# Reading the Interface of a Minibinder for a Ruminiclostridium Protein

A phenylalanine lies at the heart of this binding site, on a strand it shares with an arginine and a glutamate. The target is a dinitrogenase iron-molybdenum cofactor biosynthesis domain-containing protein from Ruminiclostridium, possibly a single domain of it, and the binder is a 76-residue minibinder. Nothing here is measured: every structure and outcome is a computer prediction.

Target sequence: MGQRVAVASSDGVNIDLHFARASSFYIYDINEDGFEYIENRKQRAANKHDEDGFAGTLKLIEDCRSIIVGQIGMGALSFVNKKGFRVFEAPYSVSEVLKKFVEKNILKEG

Starting binder: DEEEDRREMKRLLRLINAALFDDGKELSEEVLAEIFEFLKRKMGISGEEVKAIRAKYSSHDALVRYLASAFQKLMQ

Backbone model:
């Protein structure tokens, strides 16, 4: 069974955005066989590091189970985890990280 | 104190994430010991449970995946 993930990236090549200021997410579906690009979702950059700003960002990607960011602070990390999302800090190439998700079965929950 | 625990959690979680995504960044036995001591304090697991976890997730990749999931649960 596949899982939808949101990747915080300015250019679709590198995972370079902080969660709190992320204006752009690249959406992928990932399963044990590979990954498929879906679309790029954009918002105005939130300059609020509070729960209202975090909730707004989560609304943009509410269909995703996992979020991959360049950086995230502990307040946002706690908030996002309590909402049921999985969050990964992975400031690397988008394609390399997605390959690792598949190769290492990182999304397996059991 | 709580602030110290948060800093330690962030440090350990970044090491775990690096081990997931960077081929050159495996968790050393020293780092694994730090991670399990943290989990013992925060989750109340015993030394025998640590031994059982390490036996169940015997490959490095399986163990790192378990640890990433354990830290996520700890934050929920």
């Amino acid at each position: 069974m596949g899982q939808r993930v949101a990747v915080a990236s300015s250019d679709g090549v590198n995972i370079d955005l902080h969660f709190a200021r992320a204006s752009s997410f690249y959406i992928y579906d990932i399963n044990e066989d590979g990954f498929e690009y879906i679309e790029n979702r954009k918002q105005r950059a939130a300059n609020k590091h509070d729960e209202d700003g975090f909730a707004g960002t989560l609304k943009l990607i509410e269909d995703c189970r996992s979020i991959i960011v360049g950086q995230i602070g502990m307040g946002a990390l706690s908030f996002v985890n309590k909402k049921g999302f999985r969050v990964f800090e992975a400031p690397y190439s988008v394609s390399e990280v997605l390959k690792k998700f598949v190769e290492k079965n990182i999304l397996k929950e059991g | 104190d709580e602030e110290e625990d948060r800093r330690e959690m962030k440090r350990l979680l970044r090491l775990i994430n690096a081990a997931l995504f960077d081929d050159g960044k495996e968790l050393s036995e020293e780092v694994l010991a730090e991670i399990f001591e943290f989990l013992k304090r925060k989750m109340g697991i015993s030394g025998e449970e640590v031994k059982a976890i390490r036996a169940k997730y015997s490959s490095h990749d399986a163990l790192v995946r378990y640890l990433a999931s354990a830290f996520q649960k700890l934050m929920q």

That phenylalanine is the target's F88. Substitutions are always in the binder, and the partners they touch are always in the target. Each variant is built from, and compared with, the best design so far, called the incumbent.

## Helix 1 and the surface around F88

Binder L13 grazes the target's L77, while F21 nestles among F88, A90, Y92, V97, K100, F101 and I106. What does L13→M + F21→L do?

Prediction: It is expected to hurt badly, and no reliable binding pose emerges. Leucine may be too small to fill the largely hydrophobic pocket that holds the phenylalanine ring, although the methionine could share the blame.

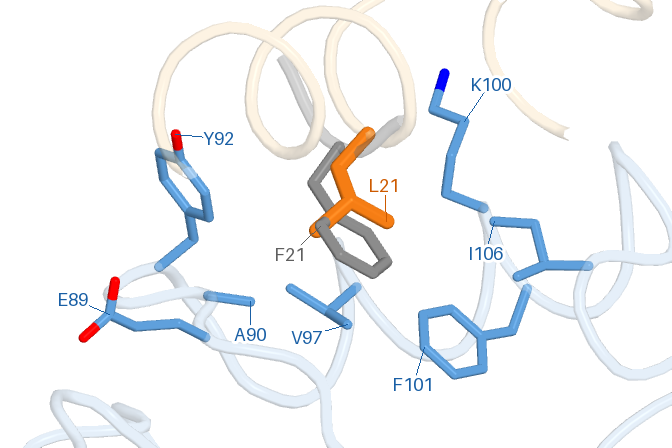
F21→L near target Y92, V97, F101 and I106, with the old side chain gray, the new one orange and target residues blue. These views use one predicted model apiece and draw its polar contacts as dashes; only those that persist from model to model count as bonds in the text.

Binder K10 rests against the target's M74, and S69, on helix 4, has no lasting partner. How does K10→L + S69→N fare?

Prediction: The pair is expected to help, and it becomes the incumbent. L10 keeps the M74 contact, and N69 hydrogen-bonds to target R86 and the backbone of K108. Elsewhere, binder D23 gains a salt bridge to K104. Leucine is a natural neighbor for methionine and asparagine reaches farther than serine, so either could contribute.

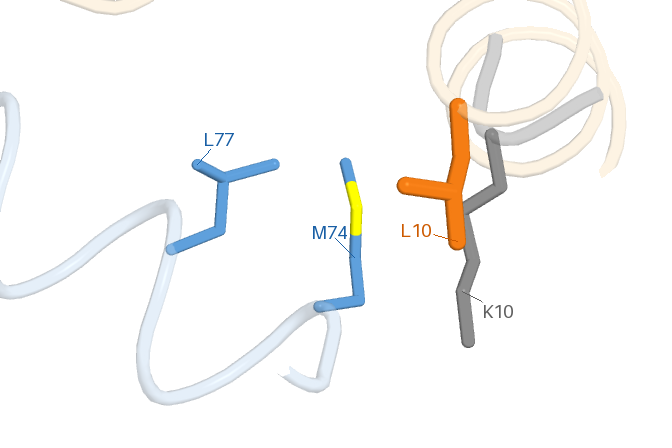
K10→L beside target M74 and L77.

Binder R14 forms a salt bridge with the target's E89 and hydrogen-bonds to the I72 backbone, while Y57 skims G110. What follows from R14→E + Y57→W?

Prediction: This variant is expected to hurt severely. E14 has no steady partner, and W57 still only skims G110. The likelier cause is the charge reversal, which removes arginine's hydrogen-bond donors and puts an acid near the acidic E89.

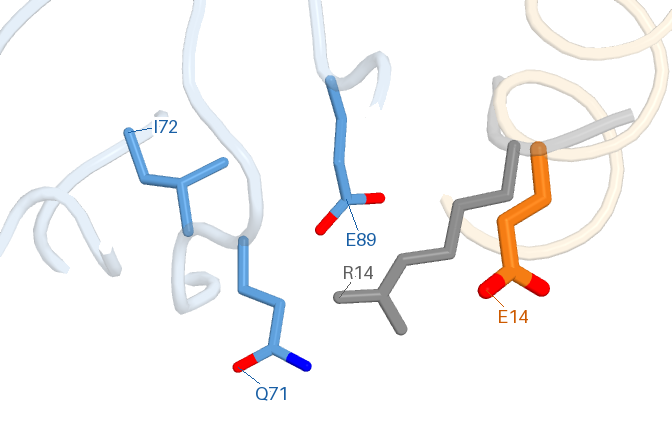
R14→E with target Q71, I72 and E89.

## The K104–G110 segment and the R86–E89 strand

Binder R65 hydrogen-bonds to the backbone of target K104 and lies along I106 and K108, despite sharing the latter's charge. With Y57 still at the fringe near G110, what is the effect of Y57→F + R65→A?

Prediction: The substitutions are expected to hurt. F57 remains marginal, A65 scarcely reaches K104, and the binder's D23–K104 and Q72–R86 links to the target disappear. Arginine's reach and hydrogen bond probably outweigh any repulsion from K108.

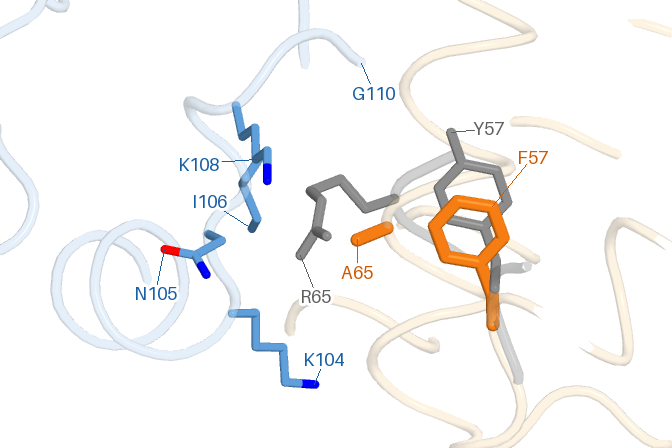
R65→A + Y57→F with target K104, N105, I106, K108 and G110.

Binder R14 holds target I72 and E89, N17 brushes F88 and E89, L20 leans on F88 and I106, and N69 bonds to R86 and K108. Where does R14→Y + N17→P + L20→E + N69→K lead?

Prediction: It is expected to hurt a great deal, despite some new contacts. Y14 bonds to the I72 and M74 backbones, P17 meets F88, and E20 pairs with R86. However, the E89 salt bridge and N69's hydrogen bonds are gone, and binder positions 20 and 21 both leave F88. Proline may also distort helix 1, but no single cause can be separated out.

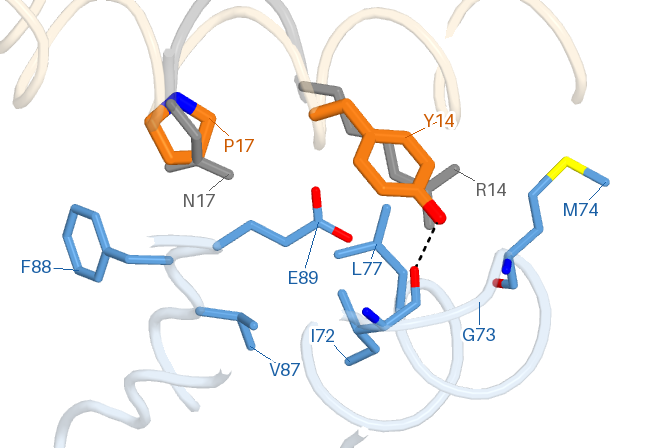
R14→Y + N17→P near target I72, M74, F88 and E89, with the old binder overlaid on the new pose.

Binder L10 touches the target's M74, and Q72 both rests on and hydrogen-bonds to R86. What about L10→E + Q72→A?

Prediction: This one is expected to hurt. E10 still touches M74 and A72 still touches R86, but the hydrogen bond is lost, as is binder Q76's contact with N81. Removing the amide may be the cost, or glutamate may suit the neighborhood of M74 and E89 poorly.

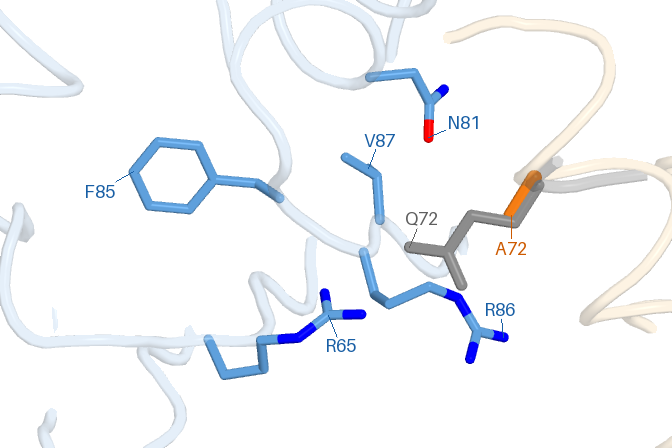
Q72→A with target N81, R86 and V87.

Binder A18 only just reaches the target's Y92, and Q72 has its hydrogen bond to R86. How does A18→V + Q72→E compare?

Prediction: The pair is expected to hurt. V18 adds no real contact. E72 forms a salt bridge with the target's own R65, but loses the R86 hydrogen bond and sits near the acidic E109. That repulsion may offset the new bridge, and valine is also a poorer helix former than alanine.

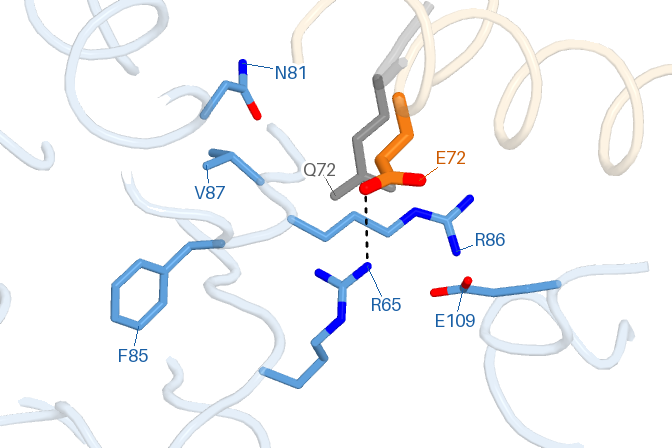
Q72→E with target R65, R86 and E109.

Binder R6 and L10 both lie against the target's M74. What comes of R6→Q + L10→K?

Prediction: It is expected to make little difference, so the incumbent stays. Both new residues touch M74, and K10 also bonds to the I72 backbone and pairs with E89, while binder D23 loses its bridge to K104. Position 10 seems to accept lysine as well as leucine, hinting that the earlier gain owes more to N69.

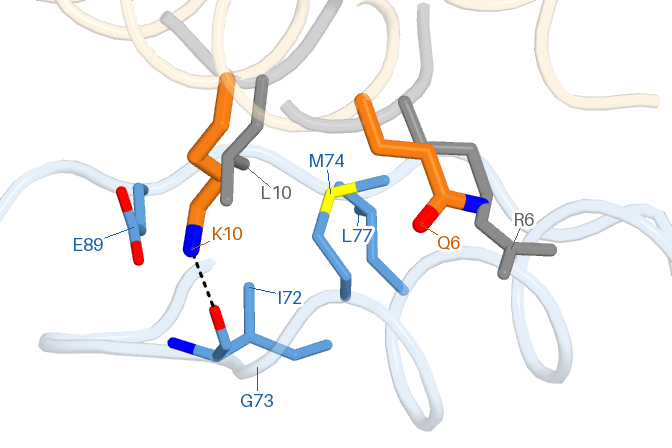
L10→K + R6→Q with target I72, M74 and E89.

Binder L10 touches target M74, L20 covers F88 and I106, D61 pairs with K104, and R65 spans K104, I106 and K108. What is the result of L10→S + L20→I + D61→L + R65→K?

Prediction: These substitutions are expected to hurt heavily. S10 keeps M74, but I20 leaves F88 and L61 cannot form a salt bridge. K65 bonds to the K104 and N105 backbones without lying along I106 or K108. The losses probably add up, and even the conservative swaps give up contacts.

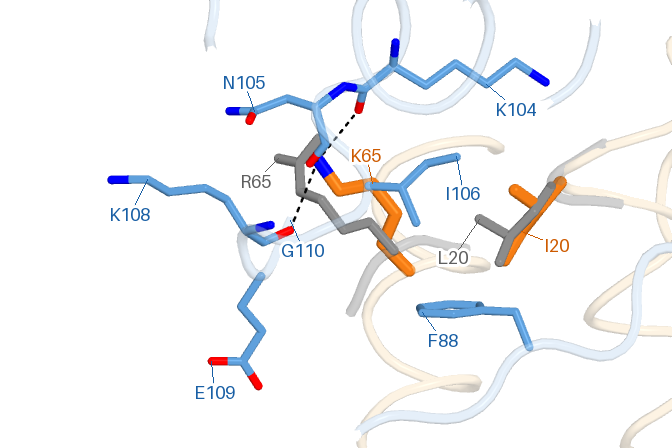
R65→K + L20→I with target F88, K104, N105, I106 and K108.

## L77, N81 and the neighboring strand and loop

Binder L13 makes only glancing contact with the target's L77, while M75 sits against L77 and N81. How does L13→F + M75→A turn out?

Prediction: It is expected to help, and it takes over as the incumbent. F13 spreads across I72, L77, V87 and E89, while A75 retains only N81. Binder N17 now hydrogen-bonds to the E89 backbone. The ring plausibly fills a hydrophobic gap and the alanine may make room for it, though neither is tested alone.

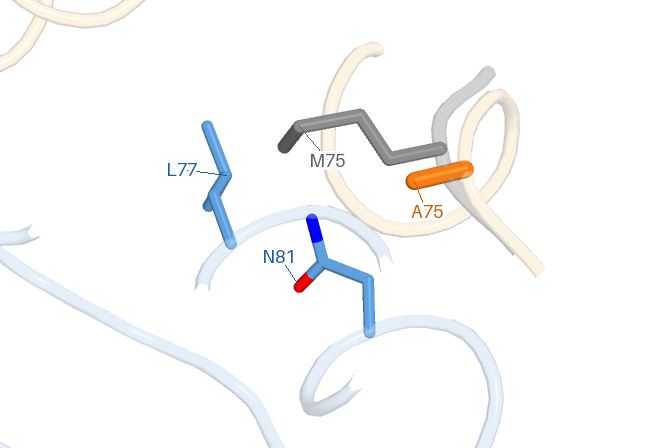
M75→A beside target L77 and N81.

Binder R65 bonds to the target's K104 backbone and lies along I106 and K108, while K73 is barely within reach of E109. What happens with R65→F + K73→D?

Prediction: The variant is expected to hurt sharply. F65 rests on N105, I106 and K108 but cannot donate the hydrogen bond, and D73 finds no stable partner. Nonpolar contact alone seems insufficient at position 65, and a new acid on the side facing E109 may add to the damage.

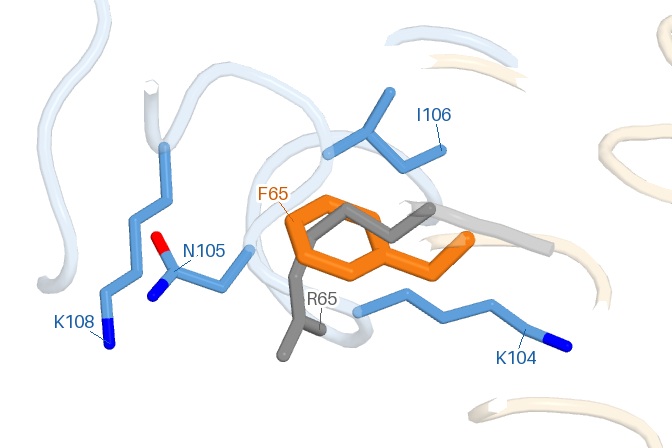
R65→F with target K104, N105, I106 and K108.

Binder F13 covers target I72, L77, V87 and E89, and N17 bonds to the E89 backbone. A75 touches N81, and Q76 hovers near N81, K82 and G84. What does F13→I + N17→R + A75→D + Q76→Y do?

Prediction: It is expected to hurt greatly, leaving no trustworthy pose and thus no contacts to explain the result. Losing the ring at 13 and crowding the strand with a long arginine at 17 are both plausible causes.

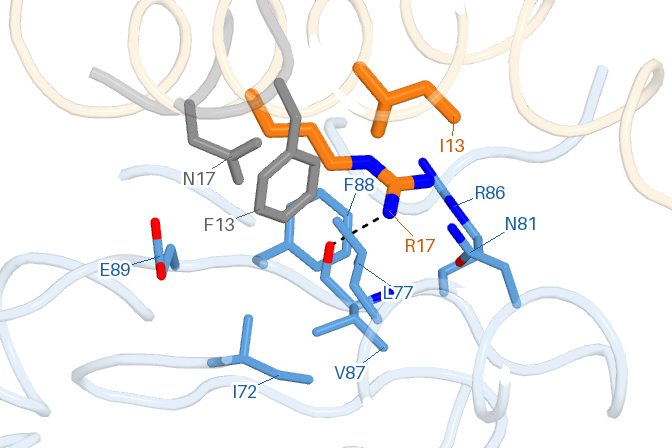
N17→R + F13→I with target L77, V87, F88 and E89.

Binder R14 engages the target's E89 side chain and I72 backbone, and N17 bonds to the E89 backbone. How does R14→M + N17→Y fare?

Prediction: This pair is expected to hurt badly, and the complex cannot be placed with confidence. Methionine has no charge to offer E89, and tyrosine may be too bulky for asparagine's place, so both polar links to that residue are probably lost.

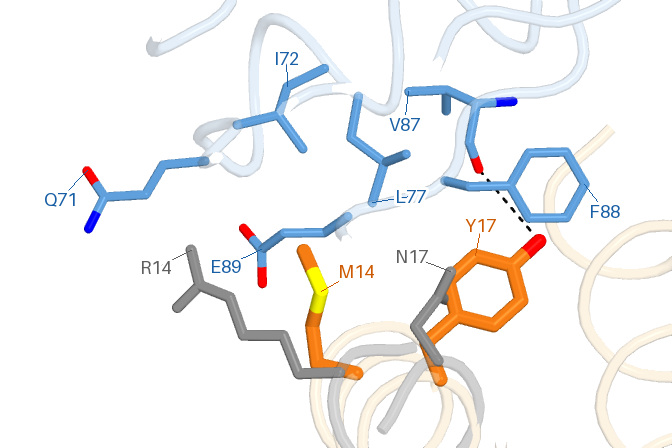
R14→M + N17→Y with target I72, F88 and E89.

Binder M9, E26 and E37 have no regular target partners, while Q72 now rests on R86 and bonds to the V87 backbone. What is the effect of M9→L + E26→P + E37→S + Q72→N?

Prediction: The set is expected to help, and it is the new incumbent. N72 keeps both contacts and adds a hydrogen bond to N81. Binder N17 settles onto F88 and R6 regains M74, while F13 leaves I72. The shorter amide may fit better, but L9, P26 and S37, still off the interface, could contribute through the binder's fold or charge.

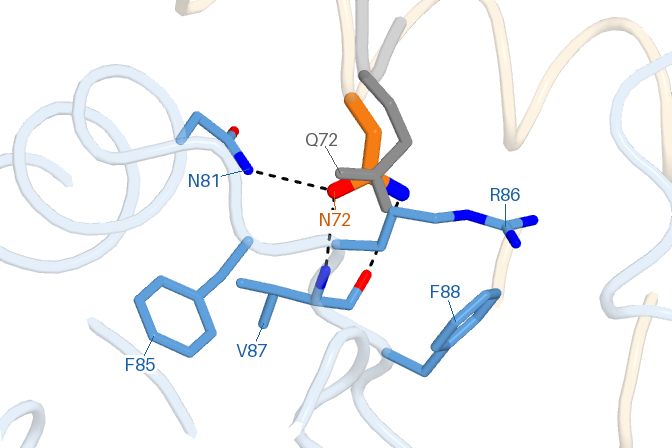
Q72→N with target N81, R86 and V87.

Binder F13 lies on the target's L77, V87 and E89, and F71 just brushes N81. What follows from F13→T + F71→Y?

Prediction: It is expected to hurt by a wide margin. Neither new residue holds a steady contact, and binder N17 no longer rests on F88 or E89. Threonine is probably too small to replace the ring, though tyrosine's hydroxyl could also disturb the binder.

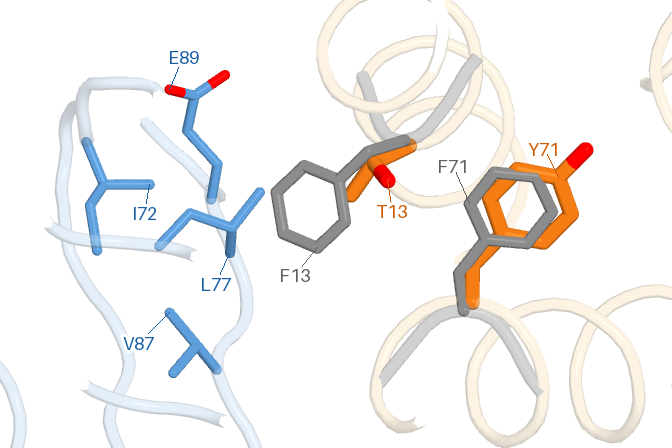
F13→T + F71→Y with target L77, V87 and E89.

Binder F13 covers target L77, V87 and E89, N17 meets F88 and E89, D61 pairs with K104, and R65 spans K104, I106 and K108. Where does F13→Y + N17→L + D61→N + R65→F lead?

Prediction: The combination is expected to hurt severely, with no dependable pose. It removes the side chains behind the backbone hydrogen bonds to E89 and K104, along with a charge that pairs with K104. These losses could suffice, so the effect of tyrosine at 13 remains unknown.

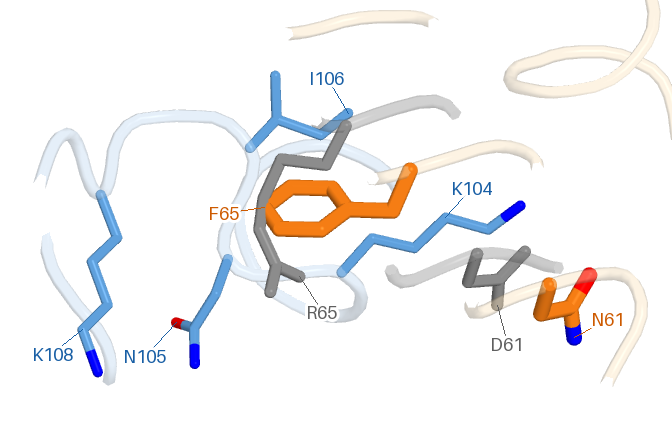
R65→F + D61→N with target K104, N105, I106 and K108.

## The whole interface

The best design carries M9→L + K10→L + L13→F + E26→P + E37→S + S69→N + Q72→N + M75→A. Together these are expected to help greatly relative to the start, and the modelled interface is confident. N69's early hydrogen bonds are not among its steady contacts.

Final binder: DEEEDRRELLRLFRLINAALFDDGKPLSEEVLAEIFSFLKRKMGISGEEVKAIRAKYSSHDALVRYLANAFNKLAQ

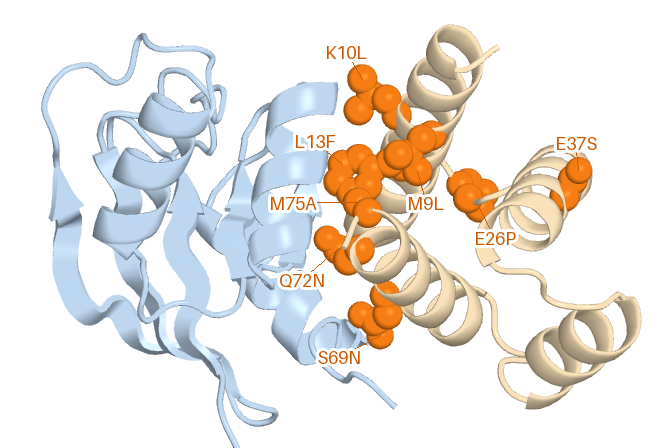
The final complex, with the target pale blue, the binder pale orange and side chains that differ from the start as orange spheres.

Because substitutions come in groups, conclusions about single positions are inferences. The predictions favor a hydrophobic center on binder helix 1: phenylalanine at 21 in the pocket of target F88, Y92, V97, F101 and I106, leucine at 20 over F88 and I106, and phenylalanine at 13 against L77 and V87. Position 10, beside M74, appears to accept leucine or lysine, and a small alanine at 75 goes well with F13.

Around that center they favor well-placed polar groups. Binder R14 pairs with target E89, asparagines at 17 and 72 bond to the strand's backbone, D23 and D61 meet the lysines (K100 and K104 for D23, K104 for D61), and R65 reaches the K104 backbone while lying along I106. They weigh against shrinking the rings at 13 and 21, replacing the arginines at 14 and 65, putting bulky residues or proline at 17, and bringing acids close to target E89 or E109.